The starting design is a 72-residue helical minibinder, and its target is a bacterial ATP:cob(I)alamin adenosyltransferase.

Target sequence: MSASLTYDTARRVLEAGIARAEEIGQPMNIAVVDDGGHLLAFGRMDGAIKASIDISTRKAVTSVLMALPTADLTPLVQPGAELYGLEQTAGGMVTFGGGVPLVRDGEIVGAVGVSAGSVEQDVTVATAAAAALEG

Starting design: SRELSELLRERSRELARYARRTGKLPYLVLAVAFAMQARGRPIPPAKMRQLRKDAERDPVLREYFEEFLRLS

Predicted complex (target, then binder):
């Protein structure tokens, strides 16, 4: 049984994301949630667009609830696809990249969500943040 | 095959409609898995573990999950 994600661990995940965002030169909003989708840590880097604060949190929640990177939802929700309209469920899901599950010992213990750059940049930062989880 | 892919997509739509109607999120989690399988995309191990845990709590969901495994 995996231990719950602690604030101290969430802070390290957040810091790893911030470091990668600095390396690529793109200020980000970065949110870390627990396995229930409740916020543990959040950072808005100087210069990150405020409009994507909520999006970063919703990417994290979507990722933990679907047990999947949010990038993997994109093909499933295109017009004509069987899950078109999914983003209107469960309080508003985000179906583009930037949300990544946090996995420890095969268990999802939370997720990280990143927004404010291109989708590719958001994924890059979220993946780096998630990699900081020692499992 | 095309017939298998169409069946998997139909199951995904069915589960997604049920989840939307009822608010039962585990049905949506499984609907996503069917949609991924229809495209030949691997299910991450952590997602598979979550699907199994959800199925253990709901006999109807478990029947769909067992079908998912048989079709995989």
């Amino acid at each position: 049984m995996s231990a719950s994600l602690t604030y101290d661990t969430a802070r390290r995940v957040l810091e790893a994301g911030i470091a990668r965002a600095e390396e690529i030169g793109q200020p980000m909003n970065i949110a870390v949630v627990d396995d229930g989708g409740h916020l543990l840590a959040f950072g808005r880097m100087d210069g990150a667009i405020k409009a994507s604060i909520d999006i970063s949190t919703r990417k994290a929640v979507t990722s933990v609830l679907m047990a999947l990177p949010t990038a993997d939802l994109t093909p499933l929700v295109q017009p004509g696809a069987e899950l078109y309209g999914l983003e209107q469920t469960a309080g508003g899901m985000v179906t583009f990249g930037g949300g990544v599950p946090l996995v420890r010992d095969g268990e999802i213990v939370g997720a990280v969500g990143v927004s404010a750059g291109s989708v590719e940049q958001d994924v890059t930062v979220a993946t780096a943040a998630a990699a900081a989880l020692e499992g | 095959s095309r017939e298998l892919s169409e069946l998997l997509r139909e199951r995904s739509r069915e589960l997604a409609r049920y989840a939307r109607r009822t608010g039962k999120l585990p049905y949506l989690v499984l609907a996503v898995a069917f949609a991924m399988q229809a495209r030949g995309r691997p299910i991450p191990p952590a997602k598979m573990r979550q699907l199994r845990k959800d199925a253990e709590r709901d006999p109807v969901l478990r029947e769909y999950f067992e079908e998912f495994l048989r079709l995989s």

The binder's second helix lays Leu25, Leu28, Val32, Ala35 and Met36 across a hydrophobic target patch that includes Met66, Leu68, Leu73, Leu76 and Leu83. Binder Arg9 and Arg39 form salt bridges with target Glu82, which Ser12 and Arg13 also touch. From the third helix, Ala46 meets target Val103 and Ile108, while Arg49 and Lys53 pair with target Glu107.

All structures and binding effects here are computed, not measured. Each variant is built on and compared with the parent sequence, meaning the best design so far.

Are p.Arg20Lys and p.Ala35Ser together predicted to hurt or help binding?

Result: Neither, so the parent sequence stays. Ser35 keeps alanine's contacts with target Leu76, Glu82 and Leu83 and adds a hydrogen bond to Glu82. In the first helix, Lys20 rests against target Thr89, where arginine only grazed Gly85. Binder Ser12 loses Glu82, so small gains and losses may cancel.

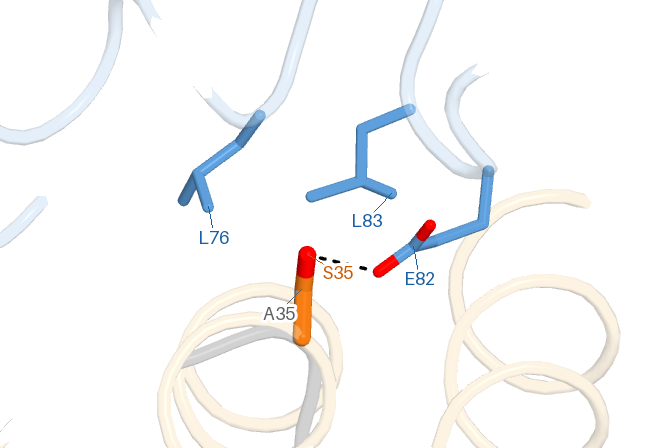
Binder p.Ala35Ser beside target Leu76, Glu82 and Leu83, with the old side chain gray, the new one orange and the target's residues blue. These views use one predicted model apiece and draw its polar contacts as dashes; the text follows the consensus of the predictions, so the two can differ.

Which direction does the predicted affinity move with p.Leu25Met and p.Arg39Lys?

Result: Sharply downward. Met25 leaves target Leu65 and Met66 for Ala90 and Met93. Lys39 still touches target Leu76 but loses the salt bridge to Glu82, perhaps because lysine has less reach than arginine. Either mutation could be responsible.

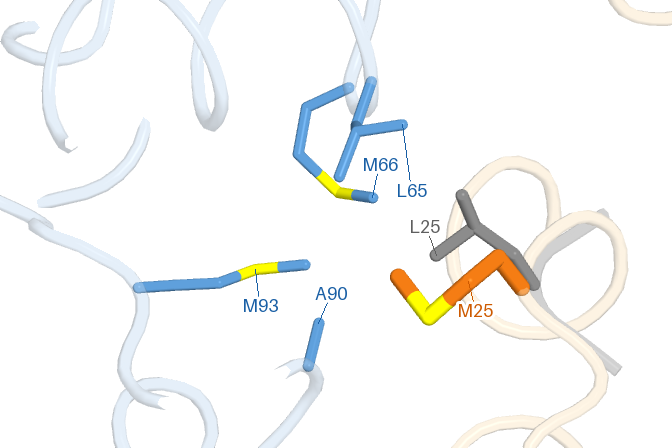
Binder p.Leu25Met with target Leu65, Met66, Ala90 and Met93.

What's the computed binding verdict on p.Arg13Lys with p.Ala46Ile?

Result: Unfavorable, with weaker predicted binding. Lys13 touches target Glu82 just as arginine does. The bulkier Ile46 keeps target Ile108 but trades Val103 for Glu107, and binder Leu25 and Leu28 both lose target Met66. The branched side chain may nudge the binder off its seat, though its effect is not isolated.

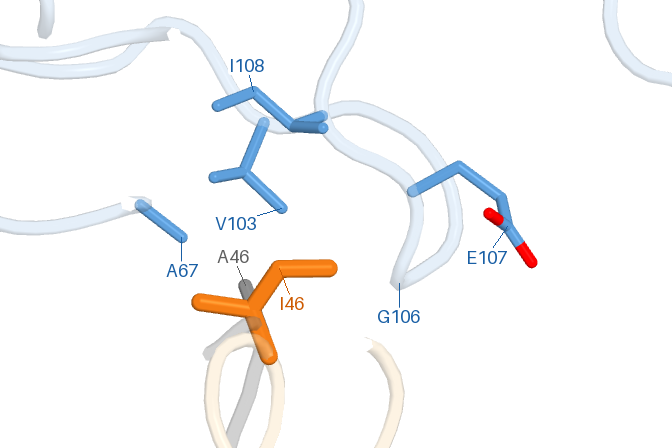
Binder p.Ala46Ile among target Val103, Glu107 and Ile108.

Do p.Arg9Lys and p.Arg20Pro hurt or help the modelled binding?

Result: They hurt. Lys9 stays against target Glu82 but no longer forms the salt bridge. Pro20 gives up a marginal contact with target Gly85, and proline, lacking a backbone NH, may also disturb the first helix. Both are plausible costs.

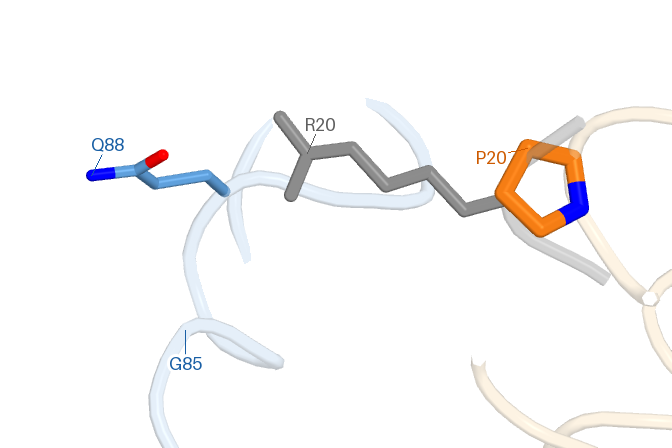
Binder p.Arg20Pro near target Gly85 and Gln88.

Which way does the expected affinity go with p.Arg13Asn?

Result: Downward. Arg13 lies against target Glu82, which the shorter, neutral asparagine hardly reaches. Binder Arg39 gains a hydrogen bond to the backbone of target Pro75, evidently too little to compensate. Length and positive charge probably matter here even without a salt bridge.

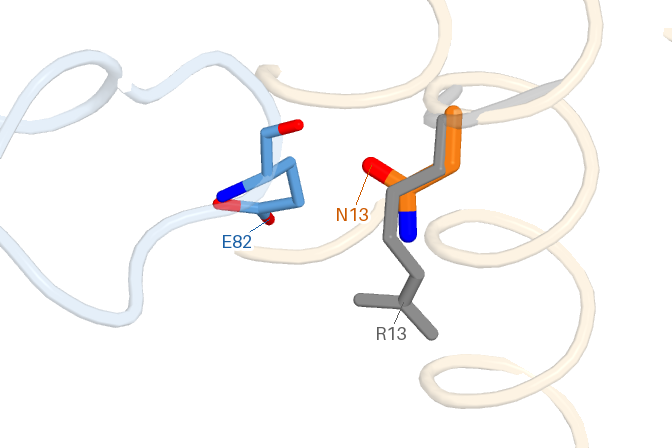
Binder p.Arg13Asn beside target Glu82.

What's the predicted binding verdict on p.Arg39Phe?

Result: Strongly unfavorable, and the variant cannot be placed reliably on the target. Arg39 does two jobs, leaning on target Leu76 and pairing its charged tip with Glu82. An aromatic ring might manage the first but cannot do the second, which is a likely cause.

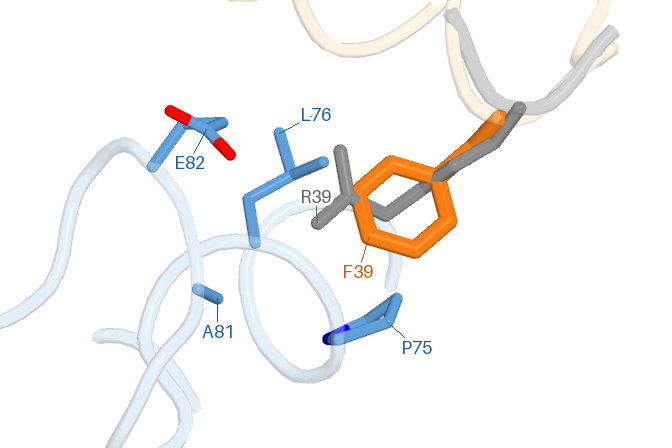
Binder p.Arg39Phe with target Pro75, Leu76, Ala81 and Glu82.

Is p.Lys47Gln expected to hurt or help the binder's hold on the target?

Result: Neither, and the parent sequence is kept. Like lysine, Gln47 in the third helix hydrogen-bonds to the backbone of target Met66 and touches Ala67. A long hydrogen-bond donor seems sufficient here, charged or not.

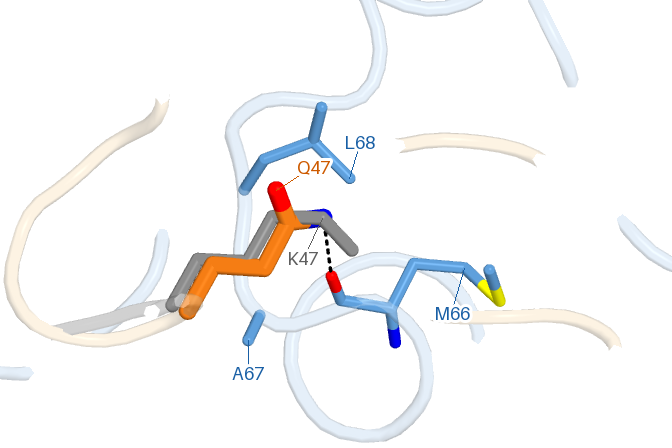
Binder p.Lys47Gln next to target Met66, Ala67 and Leu68.

Where does the computed affinity move with p.Arg9Glu and p.Met36Phe?

Result: Far downward. Glu9 replaces the salt bridge to target Glu82 with two negative charges side by side. Phe36 keeps methionine's contact with target Leu68 and adds Asp72 and Leu76, while binder Leu25 loses target Met66. Repulsion is the natural suspect, but the ring may contribute too.

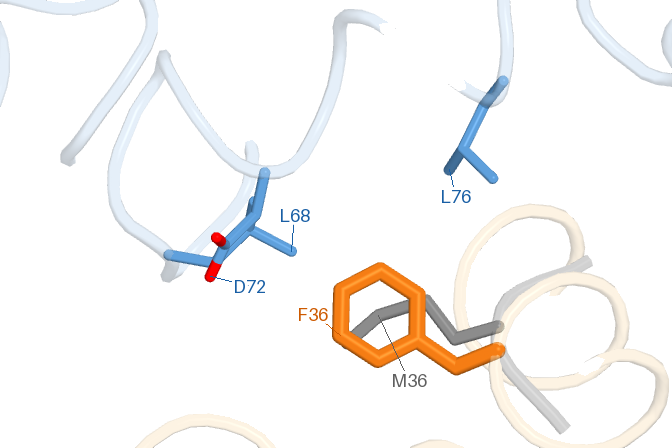
Binder p.Met36Phe with target Leu68, Asp72 and Leu76.

What's the modelled verdict on binding for p.Ala35Phe with p.Ala38Gly?

Result: Strongly unfavorable, with no dependable binding position. Ala35 nestles among target Leu76, Glu82 and Leu83, where a ring probably has no room. Ala38 only skims Glu82, but glycine there could loosen the second helix.

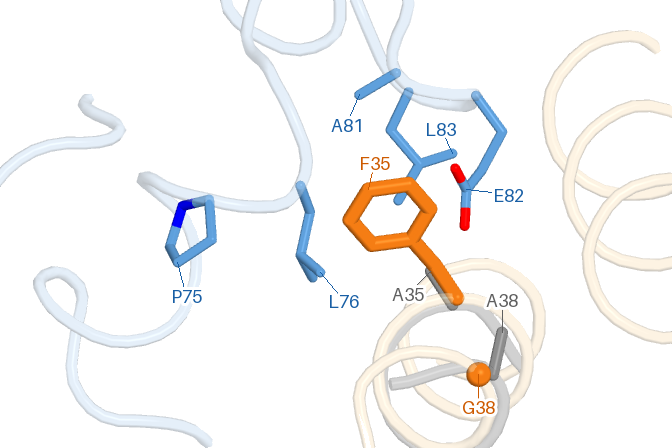
Binder p.Ala35Phe and p.Ala38Gly, overlaid on the parent's pose, near target Leu76, Glu82 and Leu83.

Are p.Ala35Glu and p.Ala38Phe predicted to hurt or help binding?

Result: They hurt badly, and the binder's placement is uncertain. With no reliable contacts to read, chemistry suggests that Glu35 would push a negative charge between target leucines and beside Glu82. Phe38 would add bulk near that same glutamate.

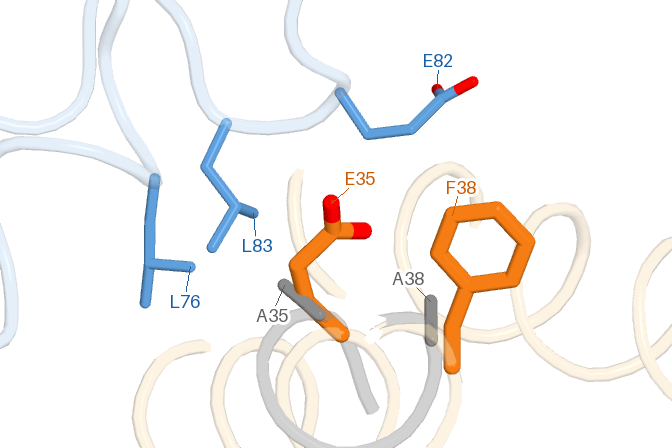
Binder p.Ala35Glu and p.Ala38Phe with target Leu76, Glu82 and Leu83.

Which direction does the predicted affinity take with p.Ala38Gln?

Result: Downward. Glutamine, like alanine, only brushes target Glu82, so its extra length and polar amide find no new partner. The contacts do not explain the decline.

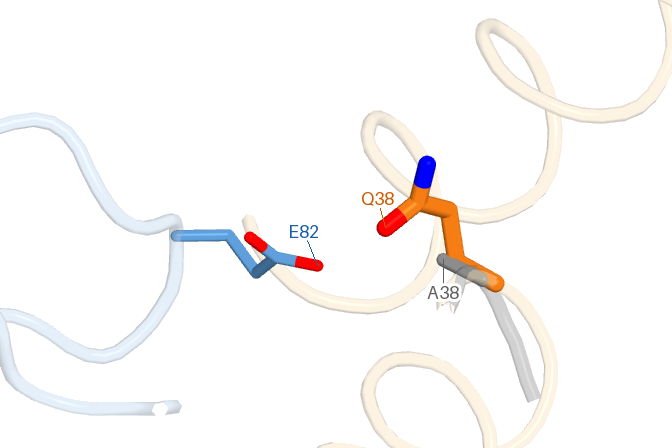
Binder p.Ala38Gln near target Glu82.

What's the computed binding verdict on p.Ala35Tyr with p.Pro44Tyr?

Result: Strongly unfavorable, and no trustworthy arrangement of the complex emerges. Tyr35 would need to fit a large ring into alanine's place against target Leu76, Glu82 and Leu83. Replacing Pro44, which lightly touches target Leu68, may also relax the loop before the third helix.

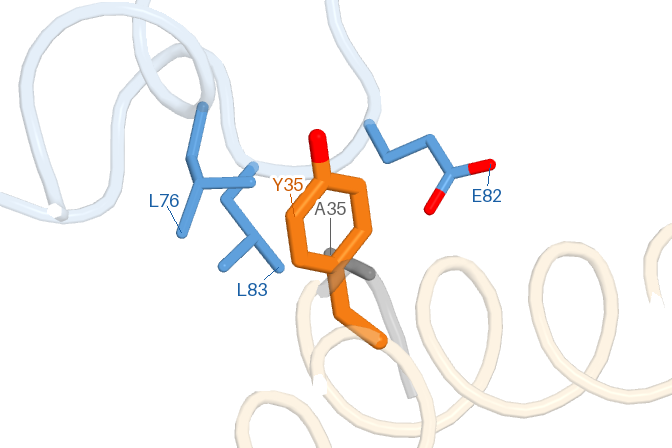
Binder p.Ala35Tyr with target Leu76, Glu82 and Leu83.

Does p.Ala16Leu hurt or help binding in the prediction?

Result: It hurts. From the first helix, Ala16 just reaches target Leu83, whereas leucine sits against both Leu83 and Leu86. However, binder Leu25 and Leu28 lose target Met66, and Ala46 loses Val103. The added bulk may tilt the binder, buying local contact at the expense of the wider fit.

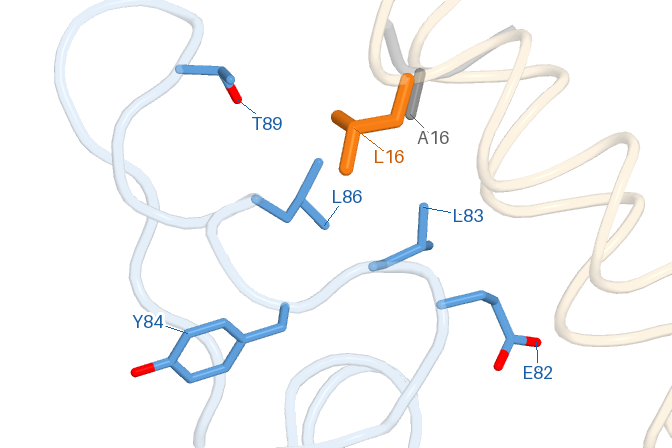
Binder p.Ala16Leu with target Glu82, Leu83 and Leu86.

Which way does the modelled affinity move with p.Ser5Thr and p.Leu25Asn?

Result: Upward, and this variant becomes the parent sequence. Asn25 exchanges leucine's hydrophobic contacts with target Leu65 and Met66 for a hydrogen bond to the Leu65 backbone. Binder Val29 now meets Met66, and Arg9 gains a hydrogen bond to the backbone of target Gly80. Position 5 has no lasting target contact before or after, so Asn25 is the likelier contributor, though it is not tried alone.

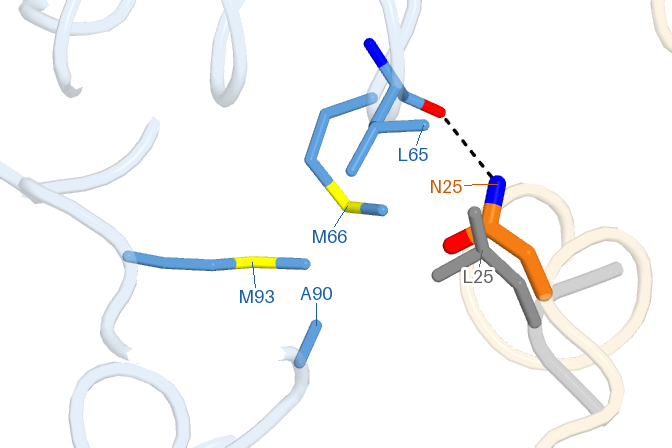
Binder p.Leu25Asn with target Leu65, Met66, Ala90 and Met93.

What's the predicted binding verdict on p.Ala19Gly?

Result: Favorable, with stronger predicted binding, and the mutation joins the parent sequence. Neither alanine nor glycine at this first-helix position keeps in contact with the target, so the contacts offer no explanation. A subtle change in the binder's own shape is possible.

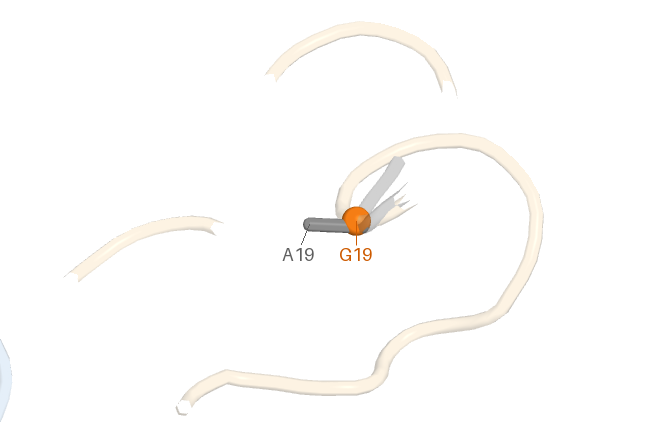
Binder p.Ala19Gly, with no target residue close enough to be drawn.

Is p.Arg9Tyr expected to hurt or help binding?

Result: It hurts greatly. Tyrosine still lies against target Glu82 but cannot form the salt bridge. Binder Ser12 also loses Glu82, Leu28 loses target Met66, and Arg20 loses a hydrogen bond to the backbone of target Tyr84. As with the lysine and glutamate variants, the missing bridge is a likely cost.

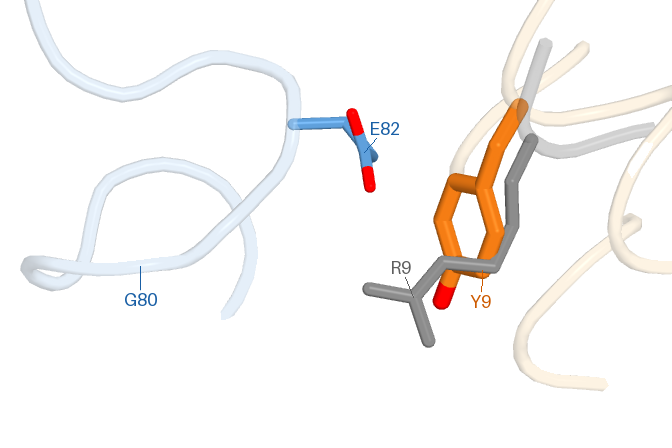
Binder p.Arg9Tyr beside target Gly80 and Glu82.

Which direction does the computed affinity move with p.Ala35Met?

Result: Steeply downward. In the current parent sequence, Ala35 touches target Leu76 and Glu82. Methionine reaches Leu83 as well, but binder Val32 loses that leucine and Ser12 loses Glu82. Even a flexible hydrophobic side chain appears to crowd this site.

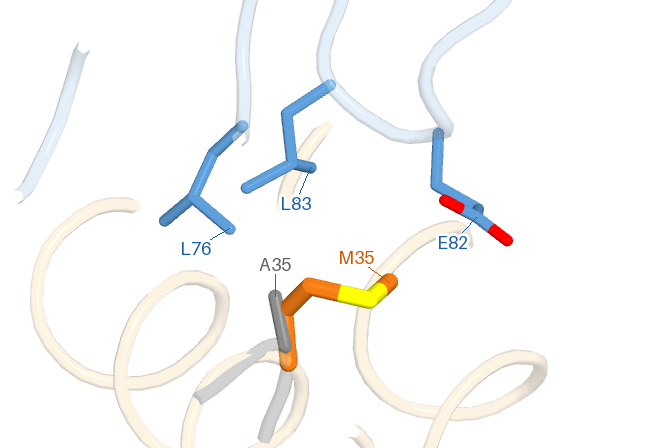
Binder p.Ala35Met with target Leu76, Glu82 and Leu83.

What's the modelled binding verdict on p.Ala35Thr?

Result: Strongly unfavorable, with much weaker predicted binding. Threonine adds contact with target Leu83 and a hydrogen bond to Glu82, yet binder Ser12 loses Glu82 and Arg20 loses its bond to target Tyr84. Serine makes a similar hydrogen bond and is tolerated in an earlier, paired variant, so threonine's extra methyl branch may be too much.

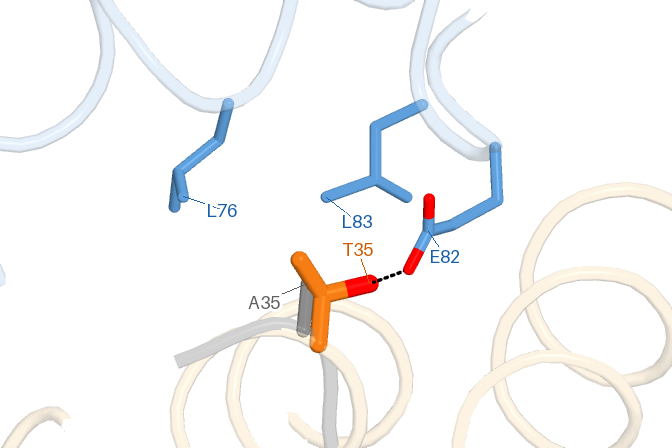
Binder p.Ala35Thr with target Leu76, Glu82 and Leu83.

Are p.Arg41Met and p.Glu63Pro predicted to hurt or help binding?

Result: They help greatly, and both are carried forward. In the loop after the second helix, Arg41 forms a salt bridge with target Asp72, whereas Met41 settles against Asp72 and Pro75. Close nonpolar contact may be worth more here than a charge pair. Position 63, in the fourth helix, has no steady hold on the target either way, but proline could alter the binder's fold, so the credit cannot be divided.

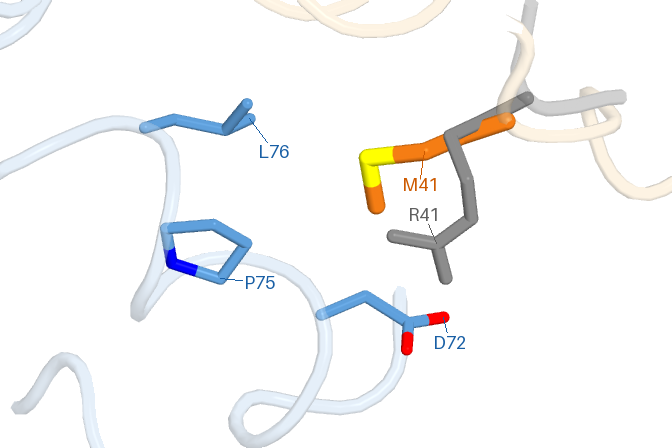
Binder p.Arg41Met with target Asp72, Pro75 and Leu76.

This last variant is the best design overall. It carries p.Ser5Thr, p.Ala19Gly, p.Leu25Asn, p.Arg41Met and p.Glu63Pro, is predicted to bind far better than the starting design, and has a confidently modelled interface.

Final design: SRELTELLRERSRELARYGRRTGKNPYLVLAVAFAMQARGMPIPPAKMRQLRKDAERDPVLRPYFEEFLRLS

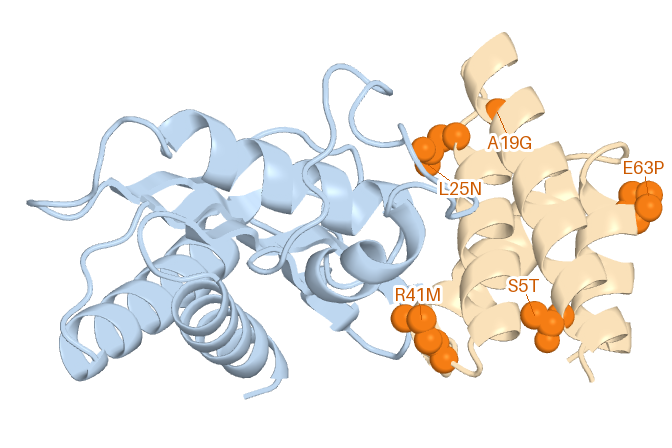
The whole final complex, with the target pale blue, the binder pale orange and side chains that differ from the start as orange spheres.

What does this target want from a binder?

The predictions favor arginines around target Glu82, with salt bridges from binder positions 9 and 39 and support from 13. They favor a close hydrophobic face, with binder Leu28 and Val29 on target Met66, Val32 on Leu73 and Leu83, and Met36 on Leu68. Position 35 needs a very small side chain, alanine or possibly serine, and alanine also fares best at 16, 38 and 46.

Toward the edges, the favored design has Asn25 bonding to the backbone of target Leu65 and Met41 against Asp72 and Pro75, though each comes with a second mutation. Lysine or glutamine at 47 serves the backbone of target Met66, and Arg49 pairs with target Glu107.

The predictions argue against bulk or branching at position 35, replacing the arginines around target Glu82, and probably placing negative charge beside it. They also warn against larger side chains that gain a local contact while displacing others.